Engineer: The target is a patatin-like phospholipase family protein from Actinomycetota.

Target sequence: MGSSPSSDPLGTVAFVLGGGGLRGAAEVGMVKALAEAEIHPDMVVGTSIGSINGAIIASGPLDQMALKLVGMWEELTQSGVLREGAFSRMANVVRHRTHLHTNHSMRKLLIDWLPCSTFEELEVPFQCSAACVETSSEWWFDSGSLIDALLSSCAVPGLLPPVEVDGRHFIDGGVVNSIPISRALELGATTIYVLHVGNIDAPLRVPRNAWDVAFVAFEISRRHRFHRDMENLPEGVTIHVLPTGLDPHAKFNDPSKLRYNHSRSITRGIERAYVESAEYLRNVTPA

Starting minibinder: MDDEYDELDREIMKAFRKFLKNPDDEKLLRNFIRAWRKLQRFVFPGASEAYLEQFLKPLKKALRHLAKSLARRRRRRRRRRR

Predicted complex (target, then binder):
């Protein structure tokens, strides 16, 4: 059973999924809440890890895709990738110049996870961002190879190599548009559900190494753009920023939160985001 | 053991700490960016200037914002102690 795209004269619904690394599991809980509230997207827009989650969401019925996302994220917590922690793994990749092998492994993983290999096979229109090196611009993939687009959107500079598609080179979309509200607006969305993975108001600690500097810098850029977009919304657009359920006292770049060694914390993150988002959605529904 | 990577990381952090002490000094920011560029070329020796600039421009902008944010935190802490 699939649902029809919305033809509601009041609007076009978009799901906007932002980047956020390991905290992207919170987006799974948000999707579960949206599915239970019977809120279905007319379009999905994603950046970085949000593009992977977004592509899965766009592949089929929302409730089934939410379950697939849970399984995907649980598999990640049981693999060696998450047991070493994000900082430790990134340093090892850079230190040993093994980024090409990581890209190859990422490609195989995406092929295994995705029900579809092209944008044309998706049930819901989907776009994902990257930064195009040659044009120095924000780039939106909306057709052709889904795998190449997702690899492009996730090609974090210095961790993964740029991805070549049709003679052009792409890097992670978080560099240009990490929470792509503006793209959903350009595509005509009038109701936007934002699934982002950070606490925009959480305090930042002073960076302790070069990669921590980069993470903090891009978080600041992400927050700046998000606030600007929220301040400049067109009339007639409704935006719902779903609550993440993250610890409000946790700092963005806290190494202890990045060094995670059991699936129970990921599961709790999904559950918190689900509970908080379900409550939010009940509160915004008219009586 | 890759001593060159660790040396580049230390160079970057030394330049970063100098920048934070004098964030209005554009020479210090440029020194940080230069150090970062060395690390990027170590990791990706064939990186084009266009590739580097896609990353370095927003990094520079964000670092100015970070310096301002940390300065505001120091002022608020001093006000609370008074």
């Amino acid at each position: 059973m699939g649902s029809s795209p919305s033809s509601d004269p009041l609007g076009t619904v978009a799901f906007v999924l932002g980047g956020g690394g390991l905290r992207g599991a919170a987006e799974v809980g948000m999707v579960k809440a949206l599915a239970e509230a019977e809120i279905h997207p007319d379009m999905v827009v994603g950046t970085s890890i949000g593009s992977i989650n977004g592509a899965i969401i766009a592949s089929g019925p929302l409730d089934q895709m939410a379950l697939k996302l849970v399984g995907m994220w649980e598999e990640l917590t049981q693999s060696g990738v998450l047991r070493e922690g994000a900082f430790s793994r990134m340093a090892n990749v850079v230190r040993h110049r093994t980024h090409l092998h990581t890209n190859h492994s990422m490609r195989k993983l995406l092929i295994d996870w995705l029900p579809c290999s092209t944008f044309e096979e998706l049930e819901v229109p989907f776009q994902c961002s990257a930064a195009c090196v040659e044009t120095s611009s924000e780039w939106w993939f909306d057709s052709g190879s889904l795998i190449d687009a997702l690899l492009s959107s996730c090609a974090v500079p210095g961790l993964l190599p740029p991805v070549e598609v049709d003679g052009r080179h792409f890097i992670d979309g978080g560099v240009v548009n990490s929470i792509p509200i503006s793209r959903a607006l350009e595509l005509g969305a009038t109701t936007i559900y934002v699934l982002h993975v950070g606490n925009i108001d959480a305090p930042l600690r002073v960076p302790r190494n070069a990669w921590d500097v980069a993470f903090v810098a891009f978080e600041i850029s992400r927050r700046h753009r998000f606030h600007r977009d929220m301040e400049n919304l067109p009339e007639g657009v409704t935006i719902h920023v779903l609550p993440t359920g993250l610890d409000p006292h946790a700092k963005f770049n806290d190494p202890s939160k990045l060094r995670y060694n059991h699936s129970r914390s990921i599961t709790r993150g999904i559950e918190r985001a689900y509970v908080e988002s379900a409550e939010y959605l009940r509160n915004v529904t008219p009586a | 053991m890759d001593d060159e990577y660790d040396e580049l990381d230390r160079e970057i952090m030394k330049a970063f700490r100098k920048f934070l002490k004098n964030p209005d000094d554009e020479k210090l920011l440029r020194n940080f960016i230069r150090a970062w560029r060395k690390l990027q070329r170590f990791v990706f020796p064939g990186a084009s200037e266009a590739y580097l600039e896609q990353f370095l421009k927003p990094l520079k902008k964000a670092l100015r914002h970070l310096a301002k944010s940390l300065a505001r935190r120091r002022r608020r802490r001093r006000r609370r102690r008074r």

All structures and binding changes here are computational predictions, not experimental observations.

With the starting design as the template, what does the first trial, Y5→L + D9→S in helix 1, do?

Analyst: Predicted binding is much weaker. In the template, Y5 rests against target R95, and D9 hydrogen-bonds to the backbone of target A210. The variant has no reliable pose, so its contacts are unknown. Both new side chains are shorter and may fall short of those partners.

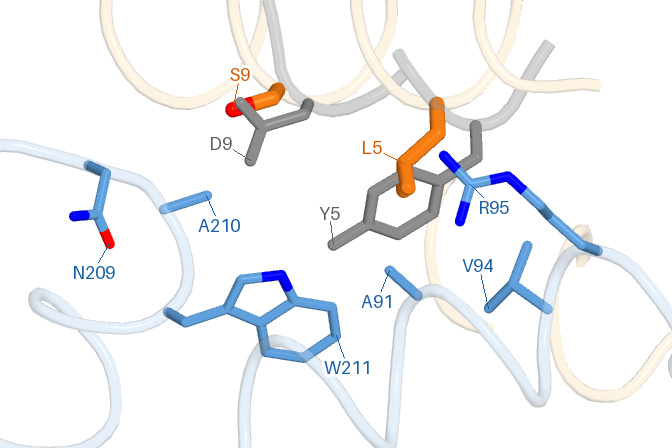
Binder swaps Y5→L + D9→S near target R95 and A210, with old side chains in gray, new ones in orange and target residues in blue. Throughout, dashed lines are the polar contacts of just the one model drawn; a bond that most other predictions lack is treated as absent in the text.

Engineer: What about A50→I in helix 3?

Analyst: Predicted binding is essentially unchanged, so the template stays. Alanine only grazes target V133, whereas the larger isoleucine packs against it. Binder Q54 gains a hydrogen bond to target S136, but binder F44 loses target L160 and P161. These changes may cancel out.

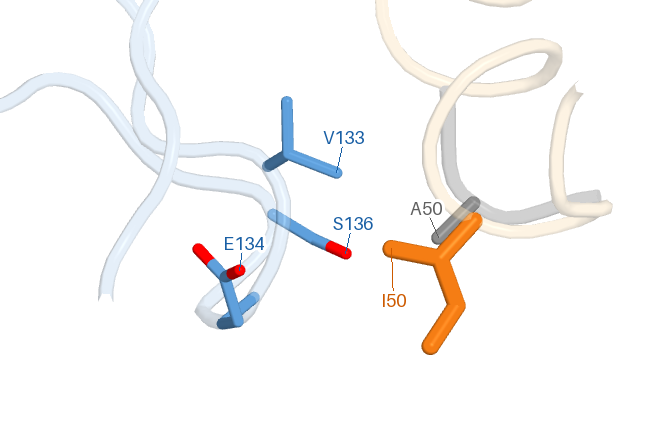
Binder swap A50→I beside target V133, E134 and S136.

Engineer: How does P58→M + L66→F, both in helix 3, fare?

Analyst: It is expected to bind about as well as the template and is not kept. Position 58 trades target F218 for V175 and V176, while position 66 holds target I220 and adds V216. Binder F44 again loses target L160 and P161, perhaps offsetting the added hydrophobic contact.

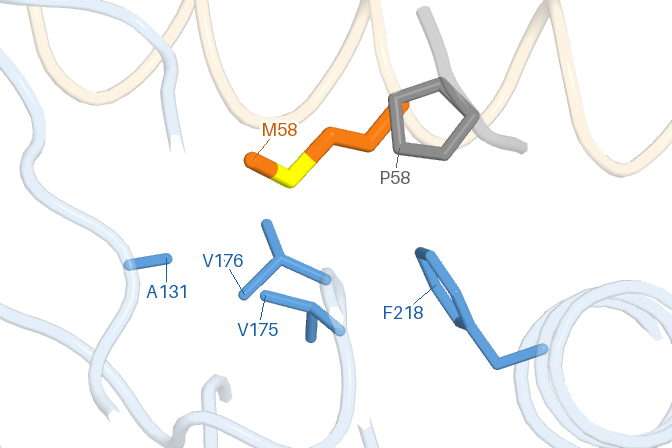
Binder swap P58→M among target V175, V176 and F218.

Engineer: And W36→F + P58→H, in helices 2 and 3?

Analyst: This pair is predicted to boost binding, and the variant becomes the template. Phenylalanine keeps tryptophan's contacts with target A210, W211 and A214. Histidine reaches target V175 and V176, as methionine does, but also retains F218. Binder A62 picks up target F218 too, while binder F44 loses target P161. The histidine ring may bridge this patch well, though neither swap can be credited alone.

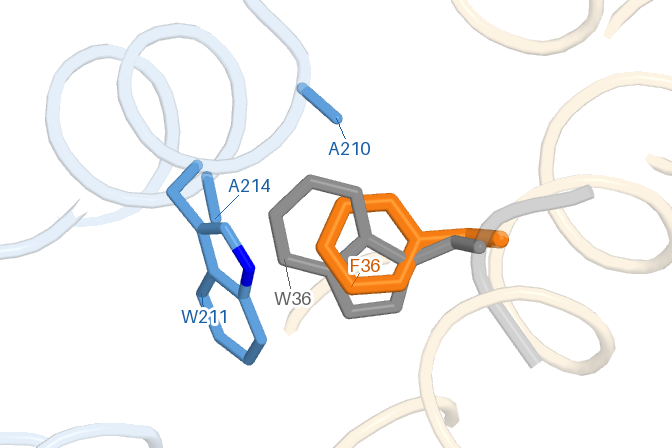
Binder swap W36→F next to target A210, W211 and A214.

Engineer: What happens with D9→Y + H58→V?

Analyst: The variant is expected to be a much weaker binder and is dropped. Template D9 touches target N209 and bonds to the A210 backbone, while H58 spans target V175, V176 and F218. No dependable pose emerges after the swaps. Tyrosine may crowd the first site, or valine may be too short for the second.

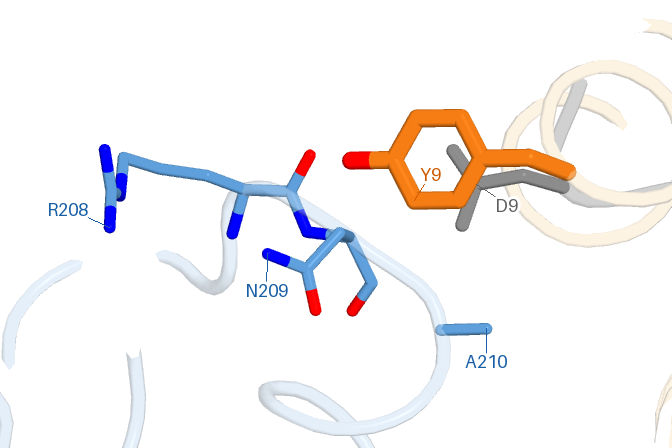
Binder swap D9→Y, overlaid on the template's pose, near target R208, N209 and A210.

Engineer: What does F36→I + H65→L, in helices 2 and 3, give?

Analyst: Far weaker predicted binding, so the template stands. Binder F36 lies against target A210, W211 and A214, and binder H65 against target S221 and H224. The variant cannot be placed with confidence. Both swaps replace flat rings with branched side chains, which may fit poorly, but their effects cannot be separated.

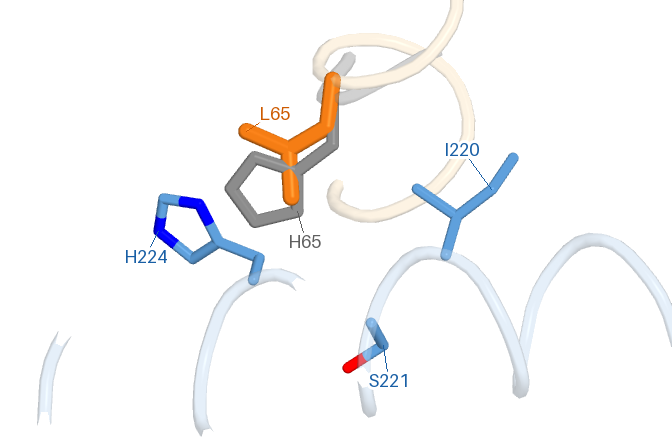
Binder swap H65→L near target I220, S221 and H224.

Engineer: How about M13→N + Q54→Y, in helices 1 and 3?

Analyst: These swaps are predicted to diminish binding sharply, and neither is kept. Binder M13 covers target R208, N209 and V213. Binder Q54 bonds to the backbone of target C132 and touches V133 and S136. The variant's pose is uncertain, but asparagine plausibly gives up nonpolar packing, and tyrosine may be too bulky.

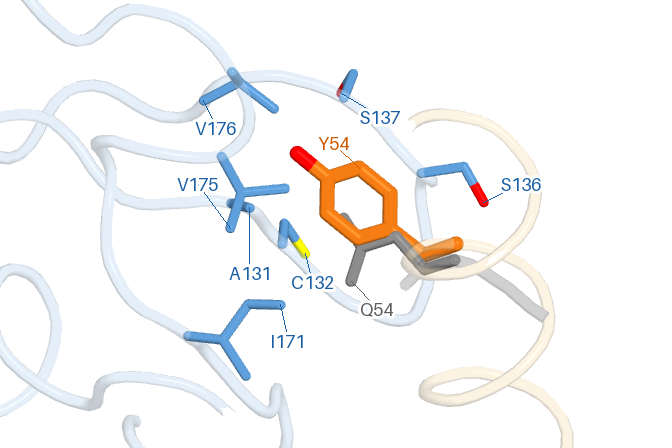
Binder swap Q54→Y, overlaid on the template's pose, near target C132, S136 and I171.

Engineer: And Q54→A by itself?

Analyst: Predicted binding is stronger, and the swap joins the template. Alanine keeps contact with target V133 but gives up S136 and the bond to C132. Binder K57 now meets target S136, and binder H58 hydrogen-bonds to that serine's backbone, although binder L39 loses target W211. A small side chain may let helix 3 settle more favorably, which would also fit the tyrosine trial.

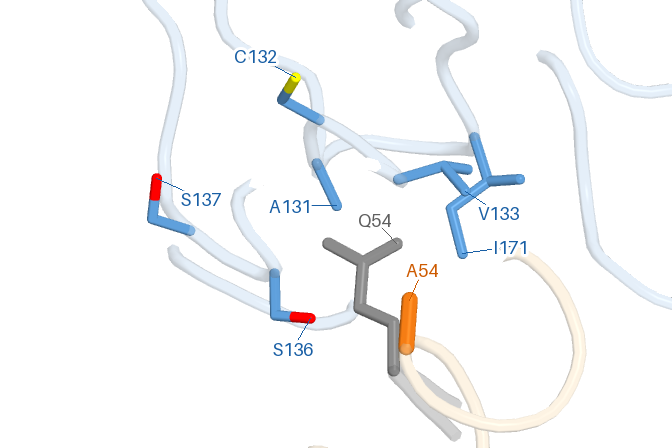
Binder swap Q54→A beside target C132, V133 and S136.

Engineer: What comes of V43→P + Y51→E, in helices 2 and 3?

Analyst: Predicted binding is much weaker, and the template is retained. Binder V43 brushes target V94, R97 and H99, while proline brushes only R97. Glutamate keeps tyrosine's contacts with target P162 and I171 but loses V133. The hydrogen bonds from binder F42 to target R97 and binder H58 to target S136 disappear. Proline may distort the helix end, and a charge probably suits the nonpolar patch poorly.

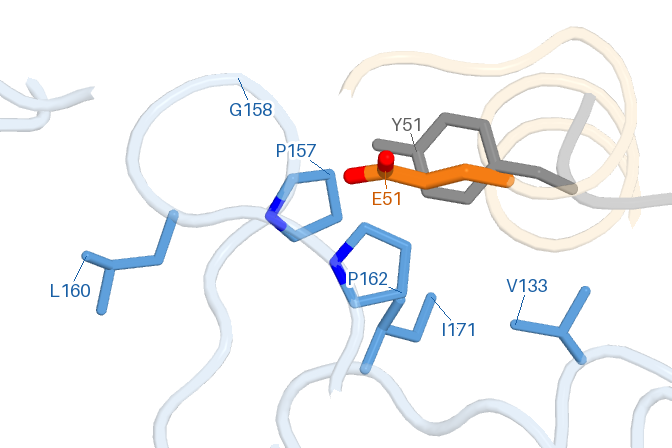
Binder swap Y51→E among target V133, P162 and I171.

Engineer: What about I12→E + Y51→L, in helices 1 and 3?

Analyst: This is expected to be a far weaker binder and is set aside. Template I12 sits against target A210, and Y51 against target V133, P162 and I171. The variant has no trustworthy pose. A charge facing the target's alanine could be costly, as could losing the aromatic ring.

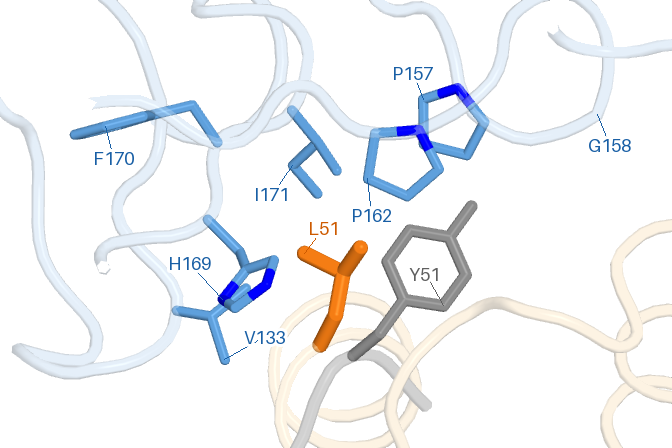
Binder swap Y51→L near target V133, P162, H169 and I171.

Engineer: How does M1→S + Q40→M, at the N-terminus and in helix 2, turn out?

Analyst: It is expected to be a stronger binder and becomes the template. Binder M1 only skims target R97, and serine makes no lasting contact. Binder Q40 has no steady partner, but methionine packs against target W211. Binder D2 also gains target R95. A flexible nonpolar chain against the tryptophan is a plausible explanation, though the trial does not isolate it.

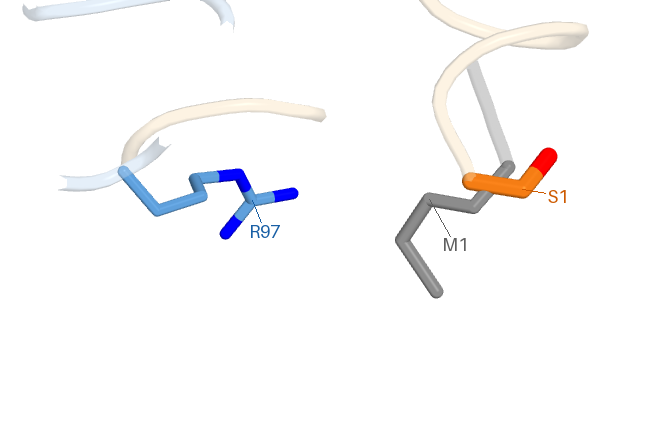
Binder swap M1→S near target R97.

Engineer: And L39→Y + H65→R, in helices 2 and 3?

Analyst: The pair is predicted to diminish binding greatly and is discarded. Leucine hardly reaches target A210 and W211, whereas tyrosine packs against both and hydrogen-bonds to W211. Arginine preserves histidine's bond to target S221 and its packing with S221 and H224, but brings a positive charge close to target R228. Binder D2 also loses target R95. Repulsion may outweigh the new contacts, though tyrosine could carry its own cost.

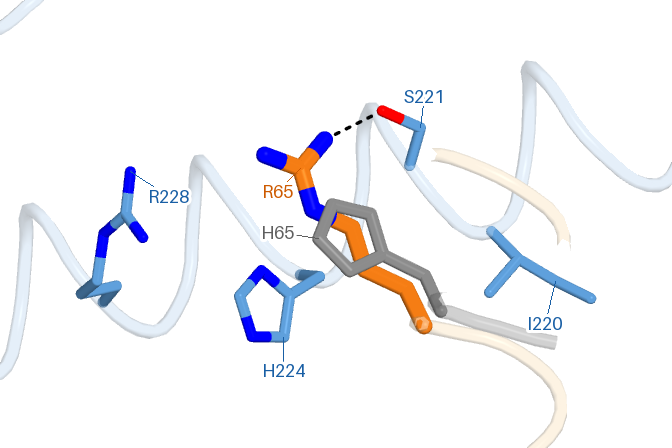
Binder swap H65→R near target S221, H224 and R228.

Engineer: What does Y51→L do alone?

Analyst: Predicted binding is weaker, so tyrosine stays. Leucine holds target V133 and P162 but misses I171. Binder F42 gains target R97, while binder D2, F44 and F55 lose target R95, H99 and W211, respectively. Hydrophobicity alone seems insufficient, and the broad ring probably covers this patch better. The larger drop with I12→E included suggests that glutamate adds harm, although the templates differ.

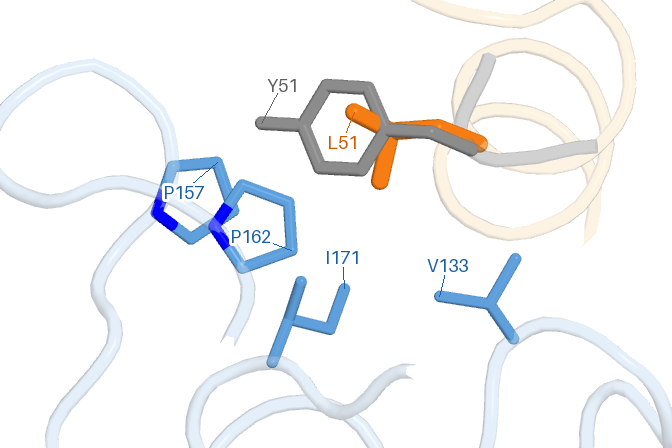
Binder swap Y51→L beside target V133, P157, P162 and I171.

Engineer: How about H65→V + K68→A in helix 3?

Analyst: Predicted binding stays about level, and the template is unchanged. Valine still touches target S221 and H224 but cannot make histidine's hydrogen bond. Position 68 has no stable contact either way. Binder F42 gains target R97, and binder D2 loses target R95. The bond to target S221 therefore looks dispensable, as does a ring at binder position 65.

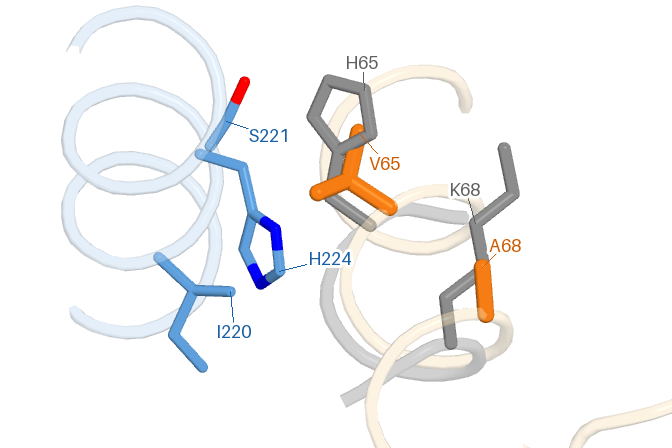
Binder swaps H65→V + K68→A with target I220, S221 and H224.

Engineer: What happens with Y5→L + H65→V?

Analyst: The variant is expected to be a weaker binder and is not adopted. Leucine, like tyrosine, touches target R95, while valine keeps target H224 but loses S221. Target W211 gains binder L39 and loses binder F55. Since H65→V appears tolerated in the previous trial, Y5→L is the likelier cause, perhaps because an aromatic ring lies better against arginine.

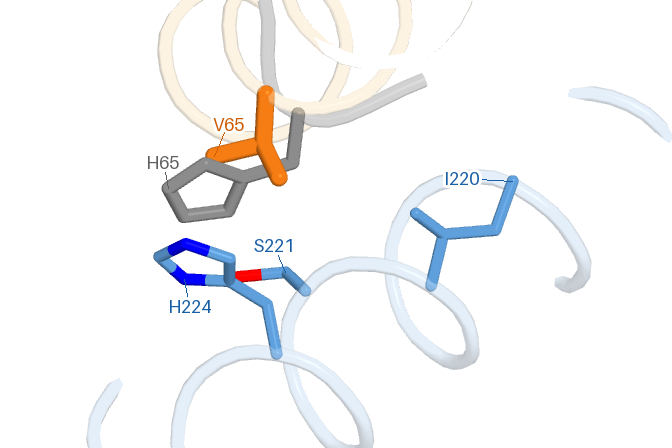
Binder swap H65→V beside target I220, S221 and H224.

Engineer: And D6→G + M40→S, in helices 1 and 2?

Analyst: Predicted binding is weaker, so neither swap is carried forward. Binder D6 forms a salt bridge with target R95, and binder M40 leans on target W211, but neither replacement holds a steady contact. Binder D2 and F44 also lose target R95 and H99, respectively, while binder F42 gains target R97. Either swap could be responsible, and glycine may also loosen the helix.

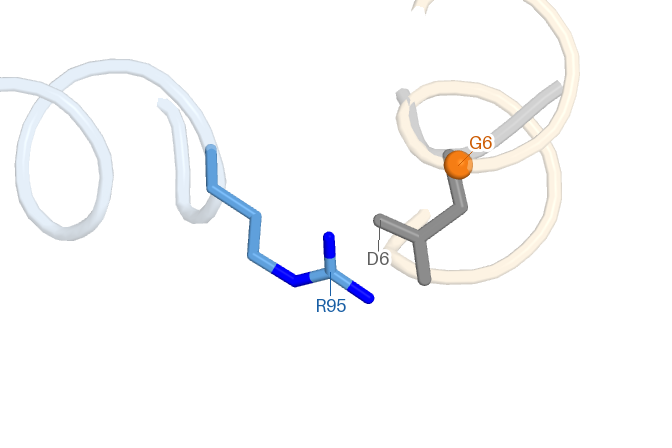
Binder swap D6→G next to target R95.

Engineer: What does M13→T + V43→W do?

Analyst: It is predicted to diminish binding severely, and the template stays. Threonine keeps target N209 but loses methionine's contacts with R208 and V213. Where valine touches target V94, tryptophan adds M90, G158 and W211, plus a bond to the G158 backbone. However, binder Y5 loses target R95 and binder F55 loses target W211. Lost packing at position 13, displacement of neighbors by the large ring, or both may outweigh the gains.

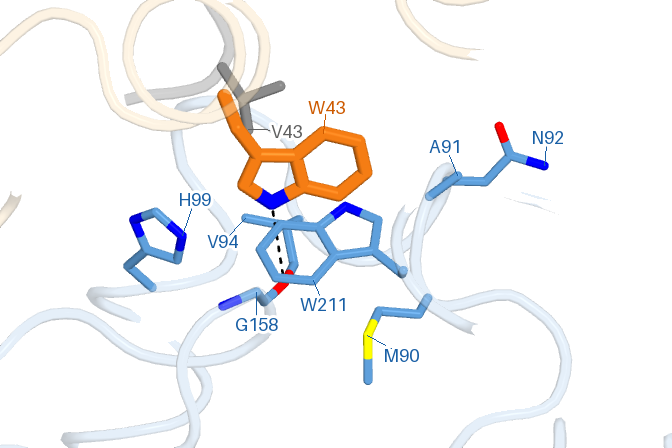
Binder swap V43→W among target M90, V94, G158 and W211.

Engineer: Which design is best overall?

Analyst: The template carrying M1→S + W36→F + Q40→M + Q54→A + P58→H. Its predicted binding is much stronger than the starting design's, and its interface is modelled with confidence.

Final sequence: SDDEYDELDREIMKAFRKFLKNPDDEKLLRNFIRAFRKLMRFVFPGASEAYLEAFLKHLKKALRHLAKSLARRRRRRRRRRR

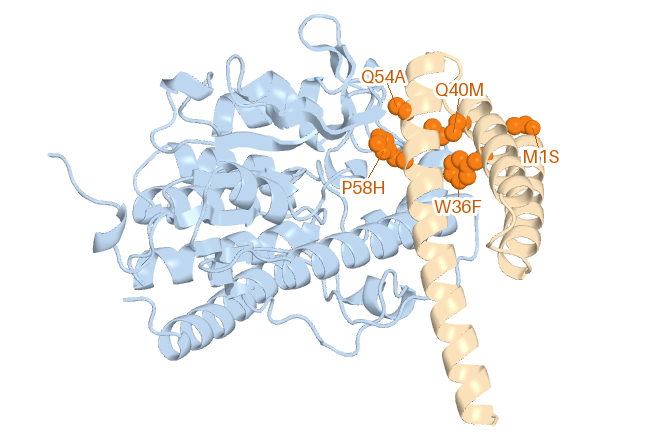
The whole final complex, with the target in pale blue, the binder in pale orange and side chains that differ from the start as orange spheres.

Engineer: What does this target want from a binder?

Analyst: The predictions favor broad nonpolar coverage of the target's stretch from P207 to I220. Binder I12, M13, F16, F32, F36, M40, F44 and F55 supply much of it, and L59, A62, L63 and L66 continue it along helix 3. Polar anchors accompany that surface: binder D6 pairs with target R95, flanked by aromatic binder Y5, and binder D9 bonds to the backbone of target A210.

On helix 3, the predictions favor tyrosine at 51 across target V133, P162 and I171, and a small residue at 54, the only gain traced to a single swap. Histidine at 58 combines packing against target V175, V176 and F218 with a bond to the S136 backbone. Binder position 65 appears to accept histidine or valine.

They argue against negative charge at binder positions 12 and 51, positive charge near target R228, short polar residues at binder positions 13 and 40, proline or tryptophan at 43, isoleucine at 36, bulk at 54, and replacing the aspartates at 6 and 9. These warnings come mostly from paired swaps, so each is tentative. Extra contacts do not reliably strengthen predicted binding when existing ones are lost along the way.